Our target was a DUF2147 domain-containing protein from Alphaproteobacteria, with this sequence: MLTMLFAMAAAAQSADSVVGTWHSPVKNGIIDIQKCGSSLCGTLQSGDDIKANPAAKDVNNKDEAQRGRQLKGIQMLSGFSWDGSAWSGGKVYNPSDGGTYSGKITPVDANSLKLRGCIIWPACKTDTWTRVR

The starting binder was a nanobody of 123 residues: EVQLVESGGGLVQPGGSLRLSCAASGFTFSSDNIIGWVRRAPGKGEELVARIYLATGITYYADSVKGRFTISADISKNTAYLQMNSLRVEDTAVYYCARWIIDLEYFSSSIIWGQGTLVTVSS

The predicted pose of the binder on its target:
């Protein structure tokens, strides 16, 4: 049989392609994504506030007991489920206002993903995160 | 002083109706606002009952109130409303008006809450 054409169509990205370290356009956040059970865990490693003050604390958290924790290392992504094409149903914590918002993570290619976040539906935005490593 | 002032709560029998009002004072509603009603029933957490995004007029209702409650806003009167029909005992709660200012650039919001108005549904 004839040689198969090299279809250069981008391969569909696997659910696991979102694991890694990512740059967010929101305050230049650097987020480390790992799998945790059947979900994703995302921790904030750096960003504008952390660079300005490495000892910055989570002072806007709605839970007073959490306000003393450092911003670096907080969990900001949790509760995602893979639906066959995207990680949906998740939560995104934003330490800037202490809010937790809905999130959906869609793999795009090896070096990009989309985060769709809703502050309160229908006020939603989709950001492209780019891989750092 | 910036505040939201609710009115229209009270005691009503099951099947009855009430109309809650939420008037802004010290600021005006604008298109980047979401106005909503949140209720807290005894022994329960907060439930977002209804909201309206002023830029688009798009509304949301909790499943528990869909078909019975209607949110609206009259920007010219700087007031939002919650029309509550076919009231049930389980609708008994303190109802709070809230206004979100949305900042999609920084993916954040700020909220002003009213003081709440009590709605009691009982025979």
């Amino acid at each position: 049989m004839l040689t198969m054409l090299f279809a250069m169509a981008a391969a569909a990205q696997s659910a696991d392609s979102v694991v890694g370290t990512w740059h967010s356009p929101v305050k230049n956040g650097i987020i480390d994504i790992q799998k945790c059970g059947s979900s994703l865990c995302g921790t904030l490693q750096s960003g504008d506030d952390i660079k300005a003050n490495p000892a910055a604390k989570d002072v806007n958290n709605k839970d007073e007991a959490q306000r003393g924790r450092q911003l670096k290392g907080i969990q900001m992504l949790s509760g995602f489920s893979w639906d066959g094409s995207a990680w949906s149903g998740g939560k995104v914590y934003n330490p800037s206002d202490g809010g937790t918002y809905s999130g959906k993570i869609t793999p795009v290619d090896a070096n990009s993903l989309k985060l769709r976040g809703c502050i309160i539906w229908p006020a939603c935005k989709t950001d492209t995160w780019t891989r750092v490593r | 002083e910036v505040q939201l002032v609710e009115s229209g709560g009270g005691l009503v029998q099951p099947g009855g109706s009430l109309r809650l009002s939420c008037a802004a004072s010290g600021f005006t509603f604008s298109s980047d606002n979401i106005i909503g009603w949140v209720r807290r029933a005894p022994g329960k957490g907060e439930e977002l009952v209804a909201r309206i995004y002023l830029a688009t007029g798009i509304t949301y209702y909790a499943d528990s109130v869909k078909g019975r409650f209607t949110i609206s806003a009259d920007i010219s009167k700087n007031t939002a409303y919650l029309q509550m029909n076919s009231l049930r005992v389980e609708d008994t709660a303190v109802y709070y008006c809230a206004r979100w200012i949305i900042d999609l650039e920084y993916f954040s919001s700020s909220i002003i809450w009213g003081q709440g108005t009590l709605v009691t549904v009982s025979s």

The site comprised target strand residues V92, N94, Y101, S102, G117 to I120 and A123 to K125, along with loop residues V26, D97, W121 and P122. Numbering ran sequentially along each chain, with no antibody scheme. Every effect I describe was a prediction drawn from a computed structure, and neither structures nor outcomes were measured. Each variant was made from the incumbent, the best design up to that point.

We began with R51→M, in the binder's CDR2, which was predicted to underperform the starting design. Neither version could be placed on the target with confidence, so no contacts explained the cost of trading a charged side chain for a flexible nonpolar one.

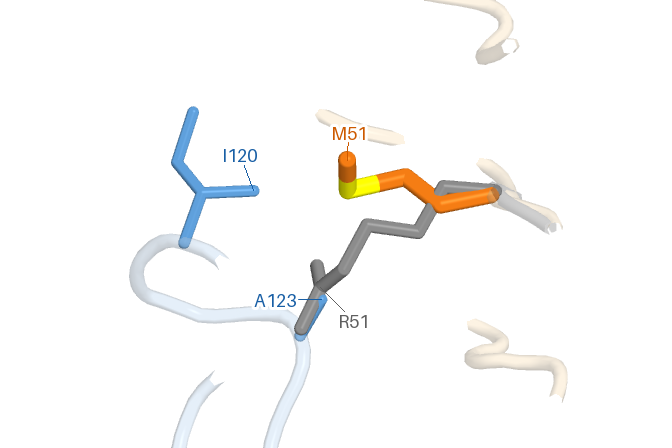
R51→M near target I120 and A123, with the old binder laid onto the new pose, the old side chain gray, the new one orange and target residues blue. Only one of the repeated predictions is pictured each time, with dashes for its possible hydrogen bonds; the text follows the consensus of the predictions, so the two can differ.

When S108→F, in CDR3, was assessed, the prediction fell below the incumbent's. A small polar residue had become a large aromatic one, but without a reliable pose the reason stayed unclear.

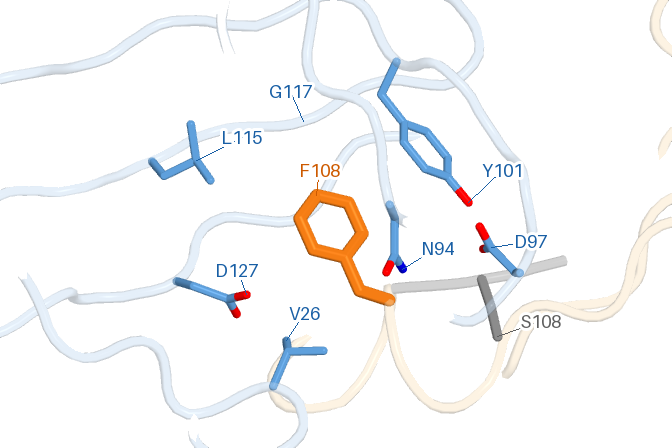
S108→F among target residues including V26, N94, D97 and Y101.

One would have expected the L104→F variant, also altered in CDR3, to bind more weakly than the incumbent. Its placement was again too uncertain to interpret, and the starting design stayed.

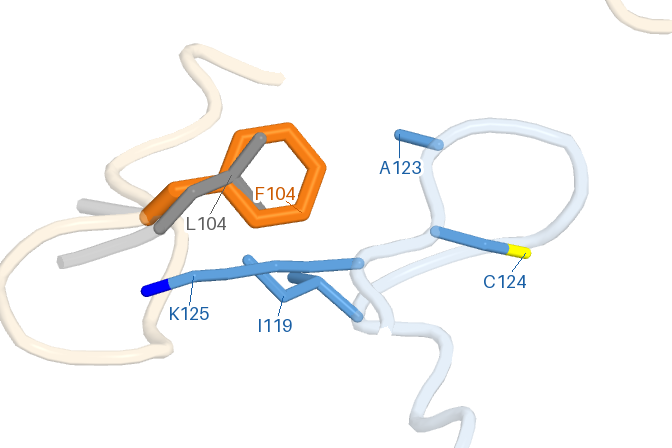
L104→F with target I119, A123, C124 and K125.

With R51→Y introduced, predicted binding improved greatly, and this variant became the incumbent. The nanobody now took up a well-defined pose, in which Y51 lay against target I120 and W121 and hydrogen-bonded to the W121 backbone. Tyrosine plausibly suited this patch because it offered both a ring for the nonpolar side chains and a hydroxyl for the main chain.

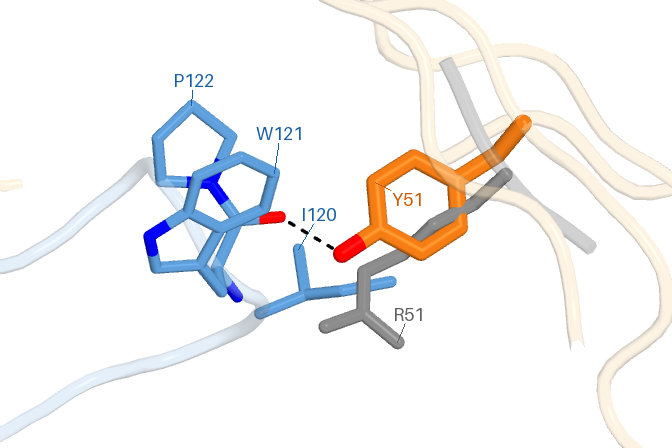
R51→Y with target I120, W121 and P122.

The CDR3 substitution S109→W stood far below the incumbent in the predictions. Serine had hydrogen-bonded to target Y101 and made a backbone hydrogen bond with D97. Tryptophan rested against target Y101 and I119 but kept neither bond. Binder Y106 also lost its backbone bond to target N94, and binder S108 its contact with D97, suggesting that the bulky ring had displaced the loop.

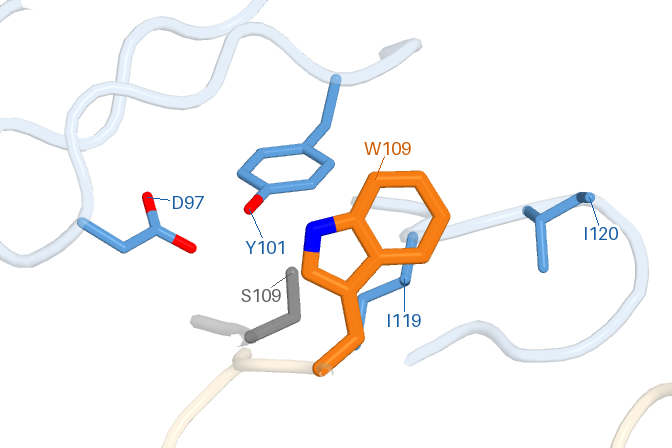
S109→W with target D97, Y101, I119 and I120.

Y51→L was assessed next, and the binder was predicted to underperform the incumbent by a wide margin. Where tyrosine had engaged target I120 and W121, leucine left no dependable pose. Hydrophobic character alone was apparently not enough here.

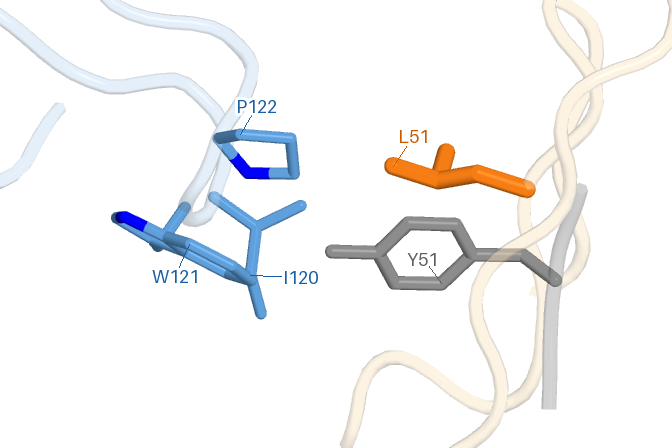
Y51→L with target I120, W121 and P122.

The L104→Y variant was expected to bind far more weakly than the incumbent. Leucine had nestled against target A123, C124 and K125, with a backbone hydrogen bond to K125. With tyrosine the pose became uncertain. Since phenylalanine had also fared poorly in the starting design, an aromatic ring may have been too large for this spot.

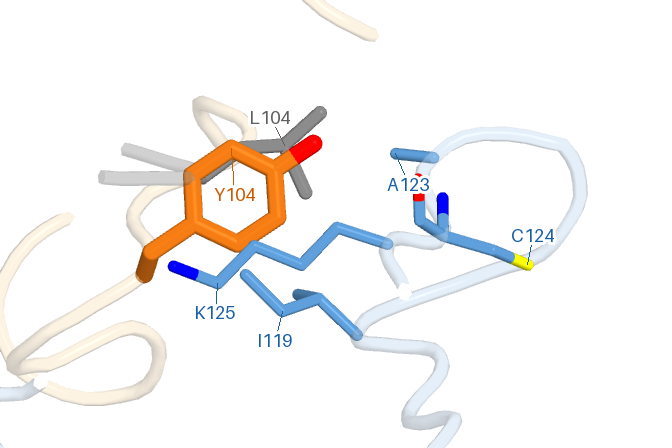
L104→Y, laid onto the earlier design's pose, with target I119, A123, C124 and K125.

When W100→R was introduced into CDR3, modelled binding improved, and the substitution was carried forward alongside Y51. Tryptophan had leaned on target I120, whereas arginine only grazed Y101, I119 and I120. The contacts did not explain the gain, though they suggested that the tryptophan's packing had been dispensable.

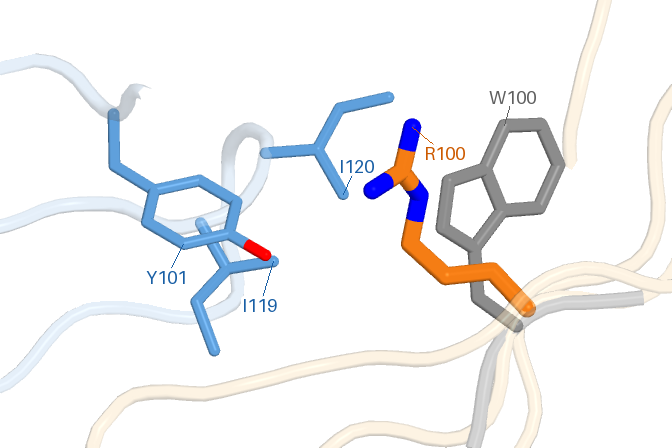
W100→R with target Y101, I119 and I120.

Next door on the binder, I101→K was predicted to outperform the incumbent, and it joined Y51 and R100. Neither isoleucine nor lysine touched the target consistently. A charged side chain may have suited a position away from the interface, but the contacts offered no explanation.

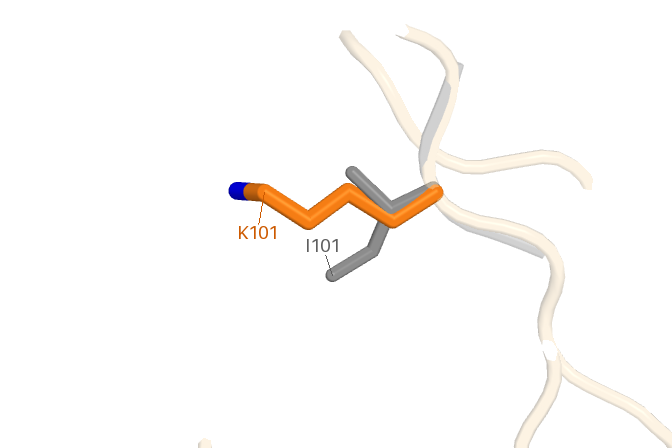
I101→K on the binder, with no target residue close enough to be drawn.

On assessment, L104→G was predicted to fall far short of the incumbent. Leucine had contacted target C124 and retained its backbone bond to K125, while glycine gave no trustworthy placement. Glycine can make backbone bonds too, so the likely costs were lost packing and a floppier loop. Together with the aromatic variants, this pointed to a preference for a medium-sized nonpolar side chain.

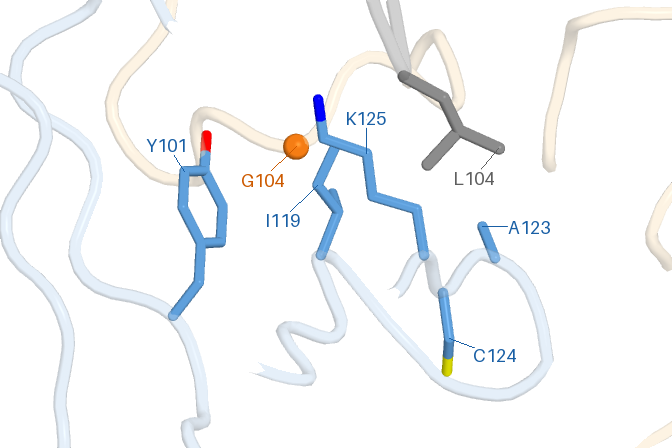
L104→G, laid onto the earlier design's pose, with target residues including A123, C124 and K125.

One would have expected the S109→N variant to bind much more weakly than the incumbent. Serine had made backbone hydrogen bonds with target D97 and Y101, plus a further hydrogen bond to Y101. Asparagine yielded no reliable pose. Although also polar, it may have been too long, or wrongly shaped, for that network.

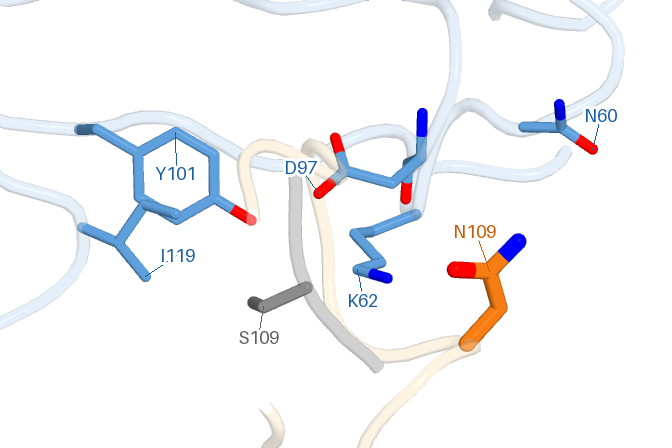
S109→N, laid onto the earlier design's pose, with target residues including D97, Y101 and I119.

With Y51→F in the binder, predicted binding weakened sharply. Phenylalanine still sat against target I120 and W121, and reached P122 as well, but the hydrogen bond to the W121 backbone was gone. Because the two side chains differ only by a hydroxyl, this was good reason to think that the bond mattered.

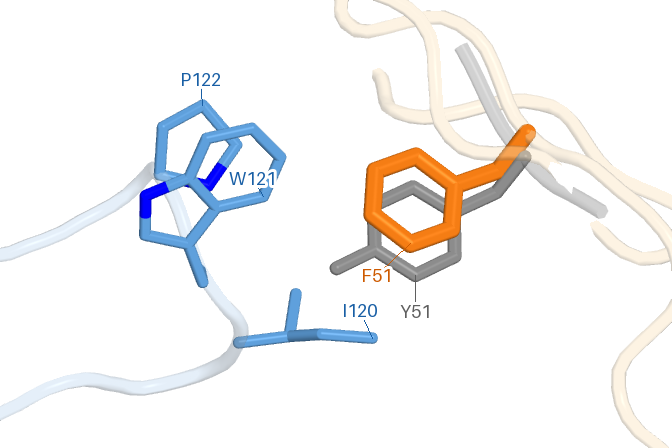
Y51→F with target I120, W121 and P122.

S109→Y ranked far beneath the incumbent in the predictions. Like tryptophan, tyrosine traded serine's hydrogen bonds for packing against target Y101 and I119. Binder R100 gained contact with target I120, while binder F107 lost contact with V92. The new packing apparently could not repay what had been disrupted.

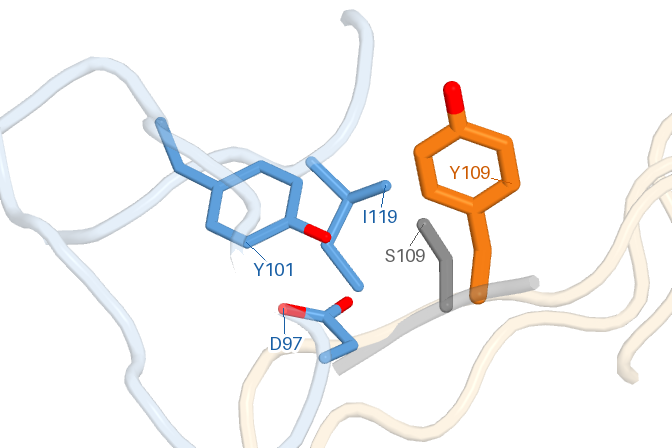
S109→Y with target D97, Y101 and I119.

When Y51→S was assessed, the binder was predicted to underperform the incumbent heavily. Tyrosine's contacts with target I120 and W121 vanished, and serine formed no lasting ones of its own. A hydroxyl seemed useful here only with a ring to carry it to the target.

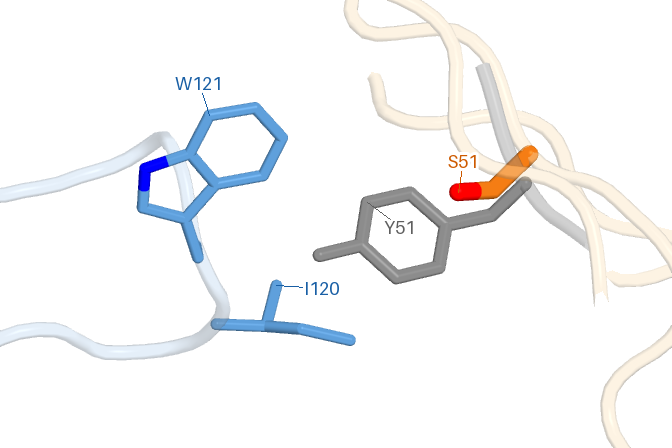
Y51→S with target I120 and W121.

The T59→L variant, altered in CDR2, was expected to bind about as tightly as the incumbent, and it was not kept. Threonine and leucine each merely brushed target W121, as might be expected at a tolerant edge of the interface.

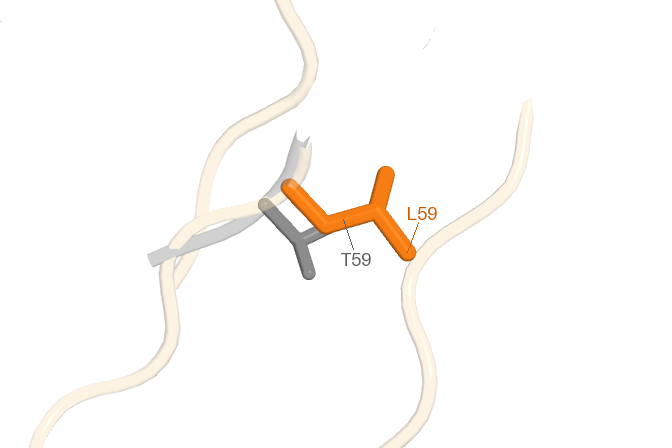
T59→L on the binder, with no target residue close enough to be drawn.

The best design overall, predicted to be far better than the start, carried R51→Y + W100→R + I101→K: EVQLVESGGGLVQPGGSLRLSCAASGFTFSSDNIIGWVRRAPGKGEELVAYIYLATGITYYADSVKGRFTISADISKNTAYLQMNSLRVEDTAVYYCARRKIDLEYFSSSIIWGQGTLVTVSS

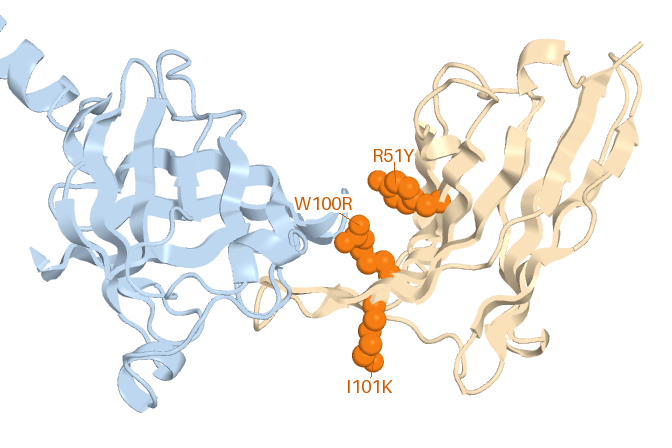
The whole final complex, with the target pale blue, the binder pale orange and the side chains that differ from the start as orange spheres.

So what did this target want from a binder? In CDR2, the predictions favored tyrosine at position 51, with its ring against target I120 and W121 and its hydroxyl bonded to the backbone. Binder Y53 and I58, never varied, covered the adjoining target residues W121 to A123.

In CDR3, they favored a medium-sized aliphatic leucine at 104 and a small, hydrogen-bonding serine at 109, within a stretch that made backbone bonds to target K125, N94, D97 and Y101. Binder F107 spread across target V92, Y101, G117 to I119 and K125, and binder I102 met I119 and A123, though neither was tested by substitution. Binder S108 rested against target D97. Arginine at binder position 100 and lysine at 101 were preferred to the original hydrophobic residues, despite little or no contact.

The predictions argued against removing either the ring or the hydroxyl at 51, putting glycine or an aromatic residue at 104, or enlarging 109. At both 51 and 109, they favored keeping the hydrogen bonds over adding nonpolar contact.